# Antibody mutations against a Sandaracinus amylolyticus universal stress protein

A glutamate on an exposed strand is the landmark of this site on the universal stress protein of Sandaracinus amylolyticus. Hydrophobic residues flank it, with a loop and a helix end nearby. All structures and effects described here were computed, and none was confirmed by experiment.

Target sequence: MYKHILAATDFSDLGDRALQKASELAIRLDAKLTFVHVMVSEESASPMYAQHEVRAHVKRLGERLPQHKDVQVELEVRVGDAPTEILAAAEAHDADLIVIATRGERGFAEWLLGSTAERVVRNARRDVLIVT

Starting antibody Fv: VH: DVQLQESGPSLVKPSQTLSLTCSVTGDSISSGYLSWIRKFPGNRLEYMGYVSQGGSPYYNPSLKSRISITRDTSKNQYYLDLNSVTTEDTATYYCANRTFDYWGQGTLVTVSA VL: DIVLTQSPATLSVTPGNSVSLSCRASQSVYNSLHWYQQKSHESPRLLIKAASSLLSGIPSRFSGSGSGTDFTLSINSVETEDFGMYFCQQSILKPRTFGGGTKLEIK

This is the structural model for those sequences.
């Protein structure tokens, strides 16, 4: 079925549920798993500061790893516009499934598709699983 | 089942470009993402980089801008170009799939004047 | 880059005895640590993925343990076909890196 699952999180509760769902699927399907976080670009940051931020986010991704011993996992931190970088990561990794959360918008919130999820679904050209 | 085989010159002169081909045969489902790895004299292995099925490369920063990894989907072939070689680039070069459970047999490339 | 340090560099063993090979990472690689065997004139062969998961077709005398920074490959009752090089490799972060290897040789 799926051979490589890519899951992205913004470290919100919903984003972390996307990682959990992706992990469950990867274990059941014996698929490879990549966790991605996209951080904000910092135009004035020194190379040392930027490296520290990337390492901090890598550690945060690692804290969300499944305990299952049979899953191969890779962690990746990207910088830029979230849907753009999620799509680029999926292409670079040949992912056949993208797993992301949706965010509620003000008001009726939790059933509405957030702008990141909408842009990913519209442009992915591969299966996308939206976790609510 | 997947088979990988490296081909190219066994001898390259310093300052030239080392160019290798990895040919992939068998079950195409297991072949998208392809990596290049080299083994130096003394048994040190170095991951060089990959190219995705869609053509997006990743290069080990240790190789800086000297490396290019590309593919030709119509031929199911993957290519490694390493520019400006020195004797330190003498190694056995392997291609491998994403999970490293399929490797080519390797090809020794000697860089010598 | 994540540095993987393997010890010992060379391990001499009489067939029938058991051995353990060590791999230490410079930072946590969680369970994304893999073990390979490479015999003379052959390509690397994946033995164990994700620290402890034995690949199909690999003899059950091979086992892996550890997580985080300290990993062990164990061979229970070494057989003559087991001699060769053993490498660990991490896949948690780019670039993927390999350990320096342990040579397993006949005593």
């Amino acid at each position: 079925m799926y051979k490589h699952i890519l899951a992205a999180t913004d470290f919100s509760d919903l984003g972390d549920r996307a990682l959990q769902k992706a992990s469950e699927l990867a274990i059941r399907l014996d698929a490879k798993l990549t966790f991605v976080h996209v951080m904000v670009s910092e135009e004035s940051a020194s190379p040392m500061y930027a490296q520290h931020e990337v390492r901090a986010h890598v550690k945060r991704l690692g804290e969300r790893l499944p305990q299952h011993k049979d899953v191969q996992v890779e962690l990746e931190v990207r910088v830029g516009d979230a849907p753009t970088e999620i799509l680029a990561a999926a292409e670079a990794h040949d992912a056949d499934l993208i797993v992301i959360a949706t965010r509620g918008e003000r008001g009726f919130a939790e059933w509405l598709l957030g702008s990141t999820a909408e842009r990913v679904v519209r442009n992915a050209r591969r299966d996308v699983l939206i976790v609510t | 089942d997947v088979q990988l085989q490296e081909s190219g010159p066994s001898l390259v002169k310093p300052s030239q470009t080392l160019s290798l081909t990895c040919s992939v045969t068998g079950d195409s489902i297991s072949s998208g993402y392809l990596s290049w790895i080299r083994k130096f004299p003394g048994n040190r292995l170095e991951y060089m980089g990959y190219v995705s099925q869609g053509g997006s490369p990743y290069y080990n920063p240790s190789l800086k801008s000297r490396i290019s990894i590309t593919r030709d989907t119509s031929k199911n072939q993957y290519y490694l170009d390493l520019n400006s070689v020195t004797t330190e680039d003498t190694a056995t070069y392997y291609c491998a799939n994403r999970t490293f459970d399929y490797w080519g047999q390797g090809t020794l490339v000697t860089v010598s004047a | 880059d994540i540095v993987l340090t393997q010890s010992p560099a060379t391990l001499s063993v009489t067939p029938g005895n058991s051995v353990s090979l060590s791999c230490r990472a410079s930072q946590s690689v969680y369970n994304s640590l893999h073990w390979y065997q490479q015999k003379s004139h052959e390509s690397p062969r994946l033995l164990i993925k994700a620290a402890s998961s034995l690949l199909s077709g690999i003899p059950s005398r091979f086992s892996g343990s550890g997580s985080g920074t300290d990993f062990t490959l164990s061979i229970n009752s070494v057989e003559t076909e087991d001699f060769g090089m053993y490498f660990c490799q991490q896949s948690i972060l780019k670039p993927r890196t390999f350990g320096g290897g342990t040579k397993l040789e006949i005593k």

Numbering runs sequentially along each chain. Binder residues carry VH or VL, and unprefixed residues belong to the target. Each mutant was compared with the parent sequence, meaning the best design up to that point.

## 1. VH Q53->K + VL S91->T

VH Q53, in CDR-H2, hydrogen-bonded through its backbone to D94, while VL S91, in CDR-L3, only grazed V73 and E74. The pair improved predicted affinity and became the parent sequence.

The lysine kept the backbone bond and packed against D94, the threonine hydrogen-bonded to Q72, and VL R96 gained a salt bridge with E74. A positive charge plausibly suited the acidic surroundings, but neither mutation was tested alone.

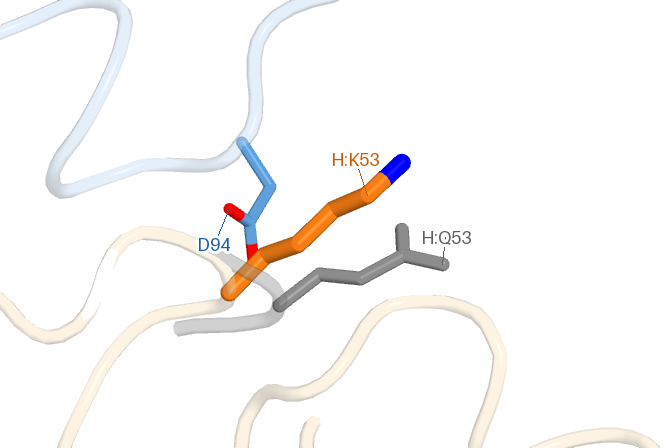
VH Q53->K beside D94, with the old side chain gray, the new one orange and target residues blue. Here and below, any dashes link polar atoms that lie close in one sampled model; some don't hold up in repeat predictions, and the text doesn't count them.

## 2. VL Y30->L + VL I92->V

VL Y30, in CDR-L1, rested on L65. VL I92, in CDR-L3, packed against V73 and L75 and shared a backbone hydrogen bond with L75. This mutant was predicted to engage the target less strongly than the parent sequence and was dropped.

Leucine still reached L65, but the shorter valine held only L75. Hydrogen bonds from VH R98 and VL K94 to H93 also disappeared. Thinner coverage of the hydrophobic strand may have contributed.

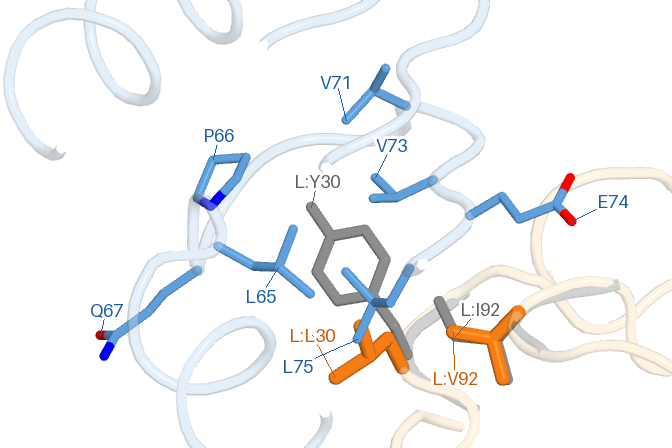
VL Y30->L + VL I92->V with L65, V73, L75 and their neighbours.

## 3. VL Y30->W

The tyrosine's partner was again L65. Carrying tryptophan instead, the binder was expected to attach with about equal firmness, so the parent sequence stayed.

The larger ring touched G62, L65 and L75 and hydrogen-bonded to the G62 backbone. There was evidently room for it, but the added contacts brought no clear gain.

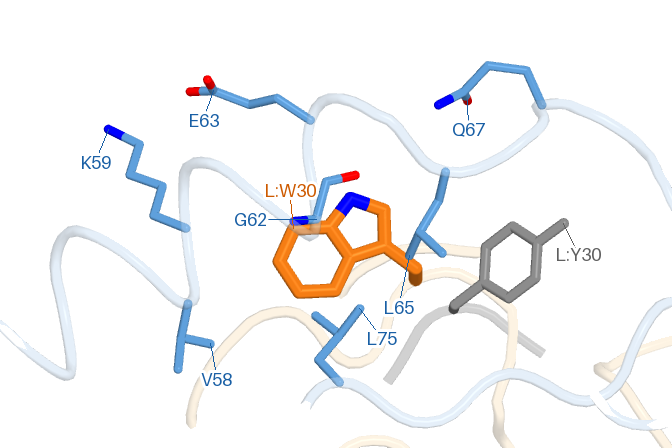
VL Y30->W near G62, L65 and L75.

## 4. VL L93->F

VL L93, in CDR-L3, packed between V58 on a helix and L75 on the strand. With phenylalanine there, the modelled interaction was severely undermined, and the mutant was discarded.

No reliable binding arrangement emerged. Since this mutation stood alone, a reasonable inference is that the patch accommodated leucine better than a larger, rigid ring.

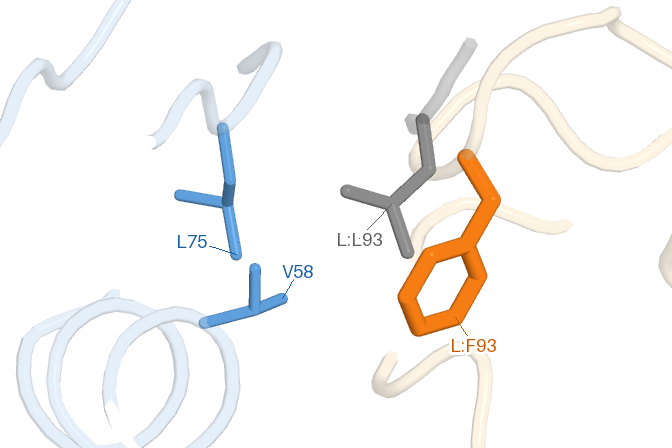
VL L93->F beside V58 and L75.

## 5. VH S52->D + VL Y30->F

VH S52, in CDR-H2, lay against A92, and VL Y30 against L65. These mutations rendered the binder far less potent in the prediction and were not kept.

The complex was too uncertain to assign contacts. Aspartate near E91 and D94 could have been repelled, though the loss of the tyrosine hydroxyl could not be ruled out.

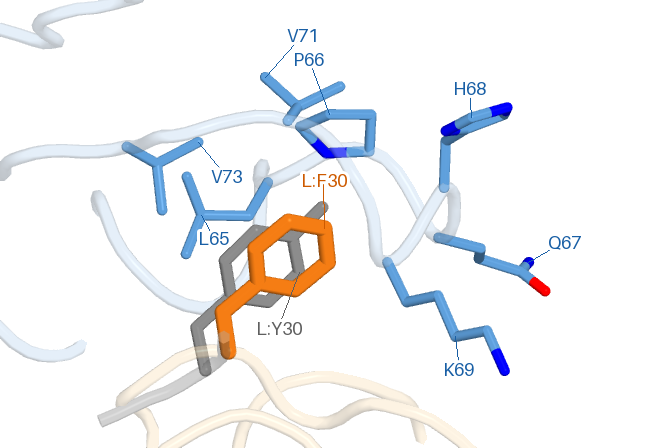
VL Y30->F near L65, P66 and V73.

## 6. VH G54->E + VL T91->W

VH G54, in CDR-H2, brushed E91 and D94, and VL T91 hydrogen-bonded to Q72. Together the mutations greatly weakened predicted affinity and were rejected.

The glutamate pressed against the like-charged E91. The tryptophan packed on K32 and Q72 without the threonine's hydrogen bond. Repulsion, added bulk or both could have been responsible.

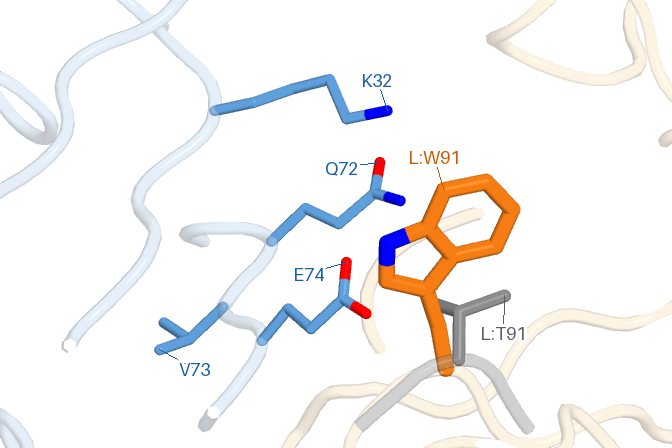
VL T91->W with K32, Q72, V73 and E74.

## 7. VH R98->H + VL Y30->D

VH R98, in CDR-H3, packed on H4, bonded to the H93 backbone and formed a salt bridge with D94, although it sat near the positive K32. VL Y30 touched L65. The mutant was computed to engage the target much less strongly, and the parent sequence stood.

Its placement could not be trusted. Histidine, shorter and mostly neutral, would probably lose the salt bridge, while aspartate would put a charge beside a hydrophobic residue.

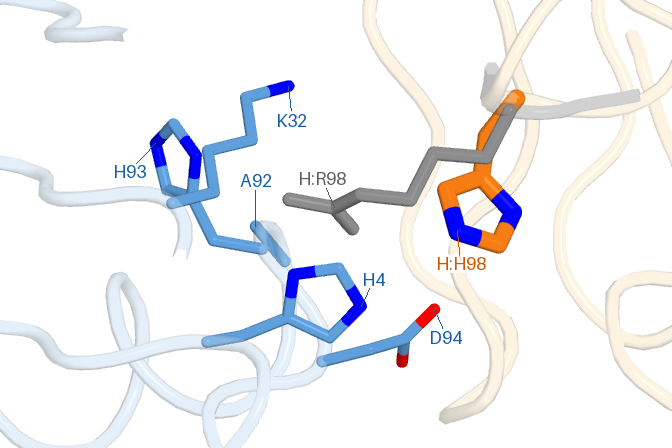
VH R98->H laid onto the parent sequence's pose, near H4, K32, H93 and D94.

## 8. VH Y50->I + VL T91->P

VH Y50, in CDR-H2, made only glancing contact with A92, and VL T91 bonded to Q72. Carrying both mutations, the binder was expected to attach far less firmly, so neither was retained.

No dependable pose was found. Proline lacks threonine's hydroxyl and might have distorted CDR-L3, while the tyrosine may have supported neighbouring loops.

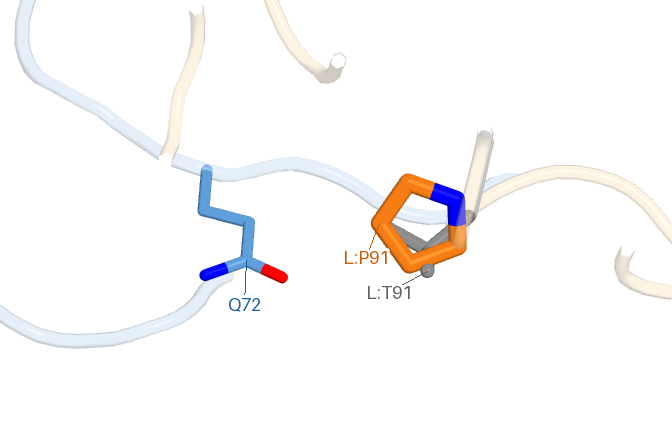
VL T91->P laid onto the parent sequence's pose, beside Q72.

## 9. VL Y30->H + VL N31->K

In CDR-L1, VL Y30 packed on L65 and VL N31 hydrogen-bonded to the K69 backbone. The two mutations reinforced the modelled interaction, making this the parent sequence.

Histidine packed on L65 and P66 and bonded to the P66 backbone. Lysine lay along K69 and formed a salt bridge with D70. Elsewhere, VH Y33 gained bonds to K32 and D94 and VL A50 met V71, while bonds to H93 were lost. The pair seemed to suit the loop's exposed backbone and acidic side chain, though their shares could not be separated.

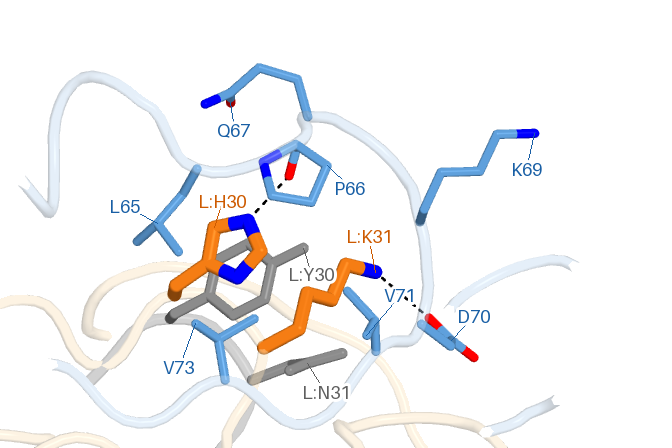
VL Y30->H + VL N31->K along L65, P66, K69 and D70.

## 10. VH G55->A + VL S32->A

VH G55, in CDR-H2, had no lasting target contact, whereas VL S32, in CDR-L1, hydrogen-bonded to the V73 backbone. The alanines left the binder far less potent in the prediction and were abandoned.

The binding mode became uncertain. Removing the serine hydroxyl would have cost a bond to the strand, and replacing glycine might have strained the CDR-H2 turn.

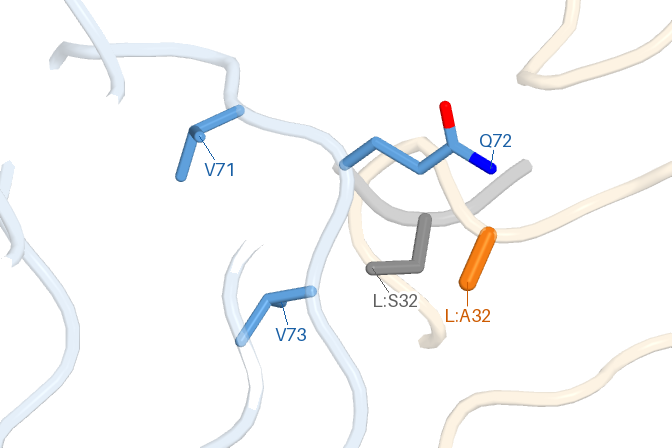
VL S32->A beside V71, Q72 and V73.

## 11. VL H30->W + VL K31->Y

VL H30 contacted L65 and P66, while VL K31 lay on K69 and paired with D70. The mutations weakened predicted affinity and were not carried forward.

Tryptophan kept the histidine's contacts and added V71 and V73. Tyrosine still touched K69 but could not form the salt bridge. Because tryptophan had been tolerated in mutant 3, the lost charge was the likelier cause, although the background differed.

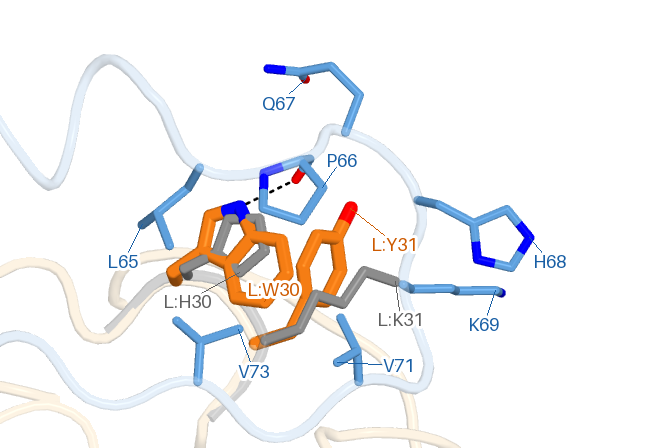
VL H30->W + VL K31->Y near L65, P66, K69, V71 and V73.

## 12. VH T99->N

VH T99, in CDR-H3, made no consistent contact with the target. The asparagine mutant was predicted to engage about as strongly as the parent sequence, which remained in place.

Asparagine just skimmed K32. VH R98 regained its bond to H93, and VH Y33 lost its bond to K32. The position appeared peripheral.

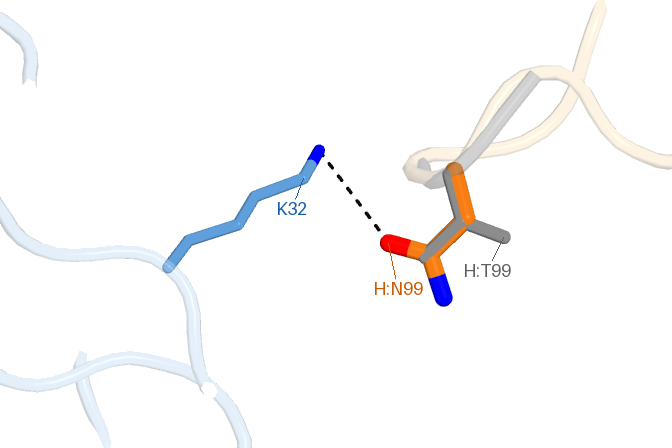
VH T99->N near K32.

## 13. VH K53->L + VL S32->N

VH K53 packed on D94 and bonded to it through the backbone, and VL S32 bonded to the V73 backbone. With these mutations, the binder was expected to attach less firmly, and the mutant was set aside.

Both new residues preserved those contacts, so the local changes explained little. However, VH R98 lost a bond to the D94 backbone, and VL packing on P66 and V71 lapsed. Losing the charge near D94 or nudging CDR-L1 outward could have mattered.

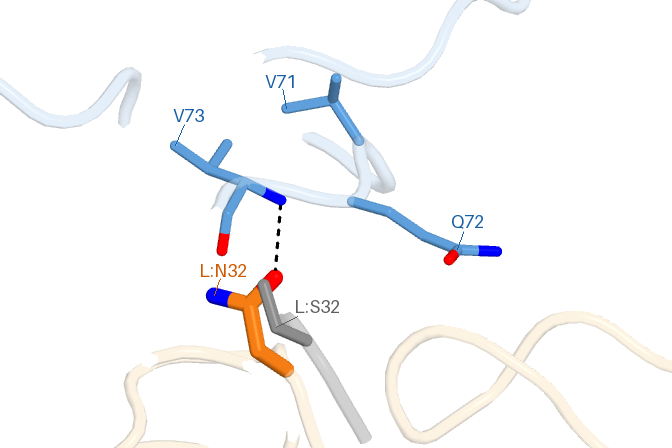
VL S32->N beside V71, Q72 and V73.

## 14. VL R96->Y

VL R96, in CDR-L3, formed a salt bridge with E74 but lay close to the positive K32. Tyrosine reinforced the modelled interaction, and this mutant became the parent sequence.

The tyrosine hydrogen-bonded to E74 and packed against it, probably satisfying the glutamate without repelling K32. The heavy chain also adjusted: VH R98 gained a salt bridge with D94 and VH K53 a backbone bond to E91, while VH Y33 and VH Y50 lost hydrogen bonds.

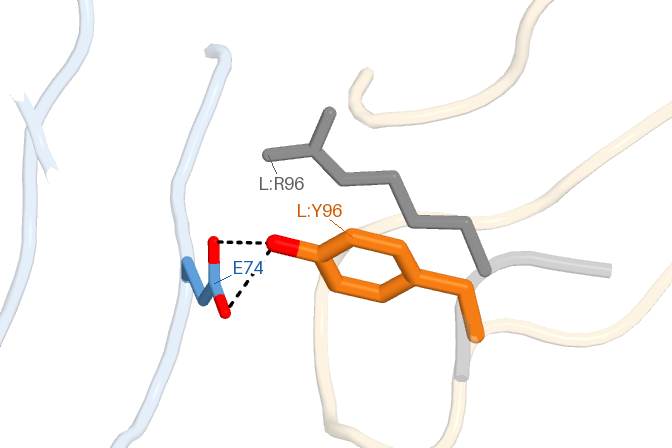
VL R96->Y beside E74.

## 15. VH Y33->F + VL Y96->D

VH Y33, in CDR-H1, packed on A92, and VL Y96 held E74. The mutations rendered the binder much less potent in the prediction and were discarded.

No convincing complex formed in the model. Aspartate facing E74 was the more obvious suspect, but the missing VH hydroxyl may also have counted.

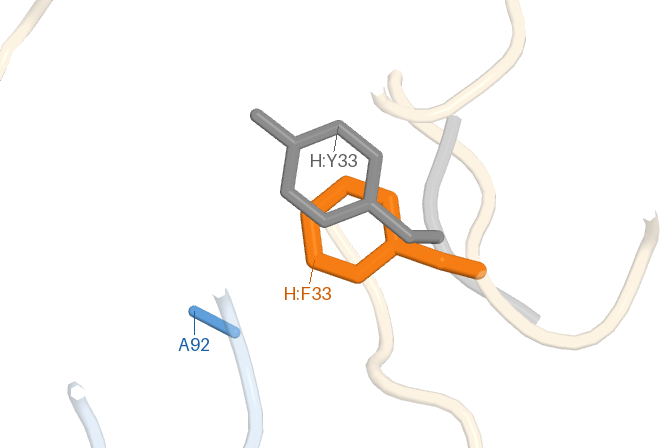
VH Y33->F beside A92.

## The best design and what the target favors

Mutant 14 was the best overall, combining VH Q53->K + VL S91->T + VL Y30->H + VL N31->K + VL R96->Y. Its predicted binding was far stronger than the starting antibody's, and its interface was modelled with confidence.

Final sequence: VH: DVQLQESGPSLVKPSQTLSLTCSVTGDSISSGYLSWIRKFPGNRLEYMGYVSKGGSPYYNPSLKSRISITRDTSKNQYYLDLNSVTTEDTATYYCANRTFDYWGQGTLVTVSA VL: DIVLTQSPATLSVTPGNSVSLSCRASQSVHKSLHWYQQKSHESPRLLIKAASSLLSGIPSRFSGSGSGTDFTLSINSVETEDFGMYFCQQTILKPYTFGGGTKLEIK

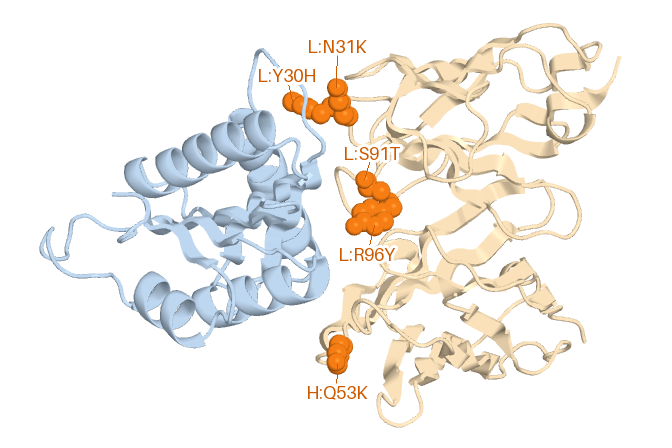
The whole final complex, with the target pale blue, the binder pale orange and side chains that differ from the start as orange spheres.

The predictions favored a grip centred on the V73 to E76 strand. VL S32 supplied a small hydrogen-bond donor for the V73 backbone, and VL I92 and VL L93 provided aliphatic packing on V73, L75 and V58. VL K94 paired with E74 and E76, while neutral VL Y96 suited E74 better than arginine did.

The L65 to Q72 loop favored polar partners: VL H30 and VL K31 both contacted D70 in the final model, though the lysine's salt bridge was no longer seen. Around E91 to D94, the predictions favored VH Y33, VH Y50 and VH S52 against A92, glycine at VH 54, and positive side chains at VH 53 and VH 98.

The clearest thing to avoid was phenylalanine at VL 93. Acidic residues near E74, E91 or D94, and replacements for VL S32 or VL T91, also accompanied predicted losses, though always alongside a second mutation. Extra aromatic bulk at VL 30 added contacts without a predicted benefit.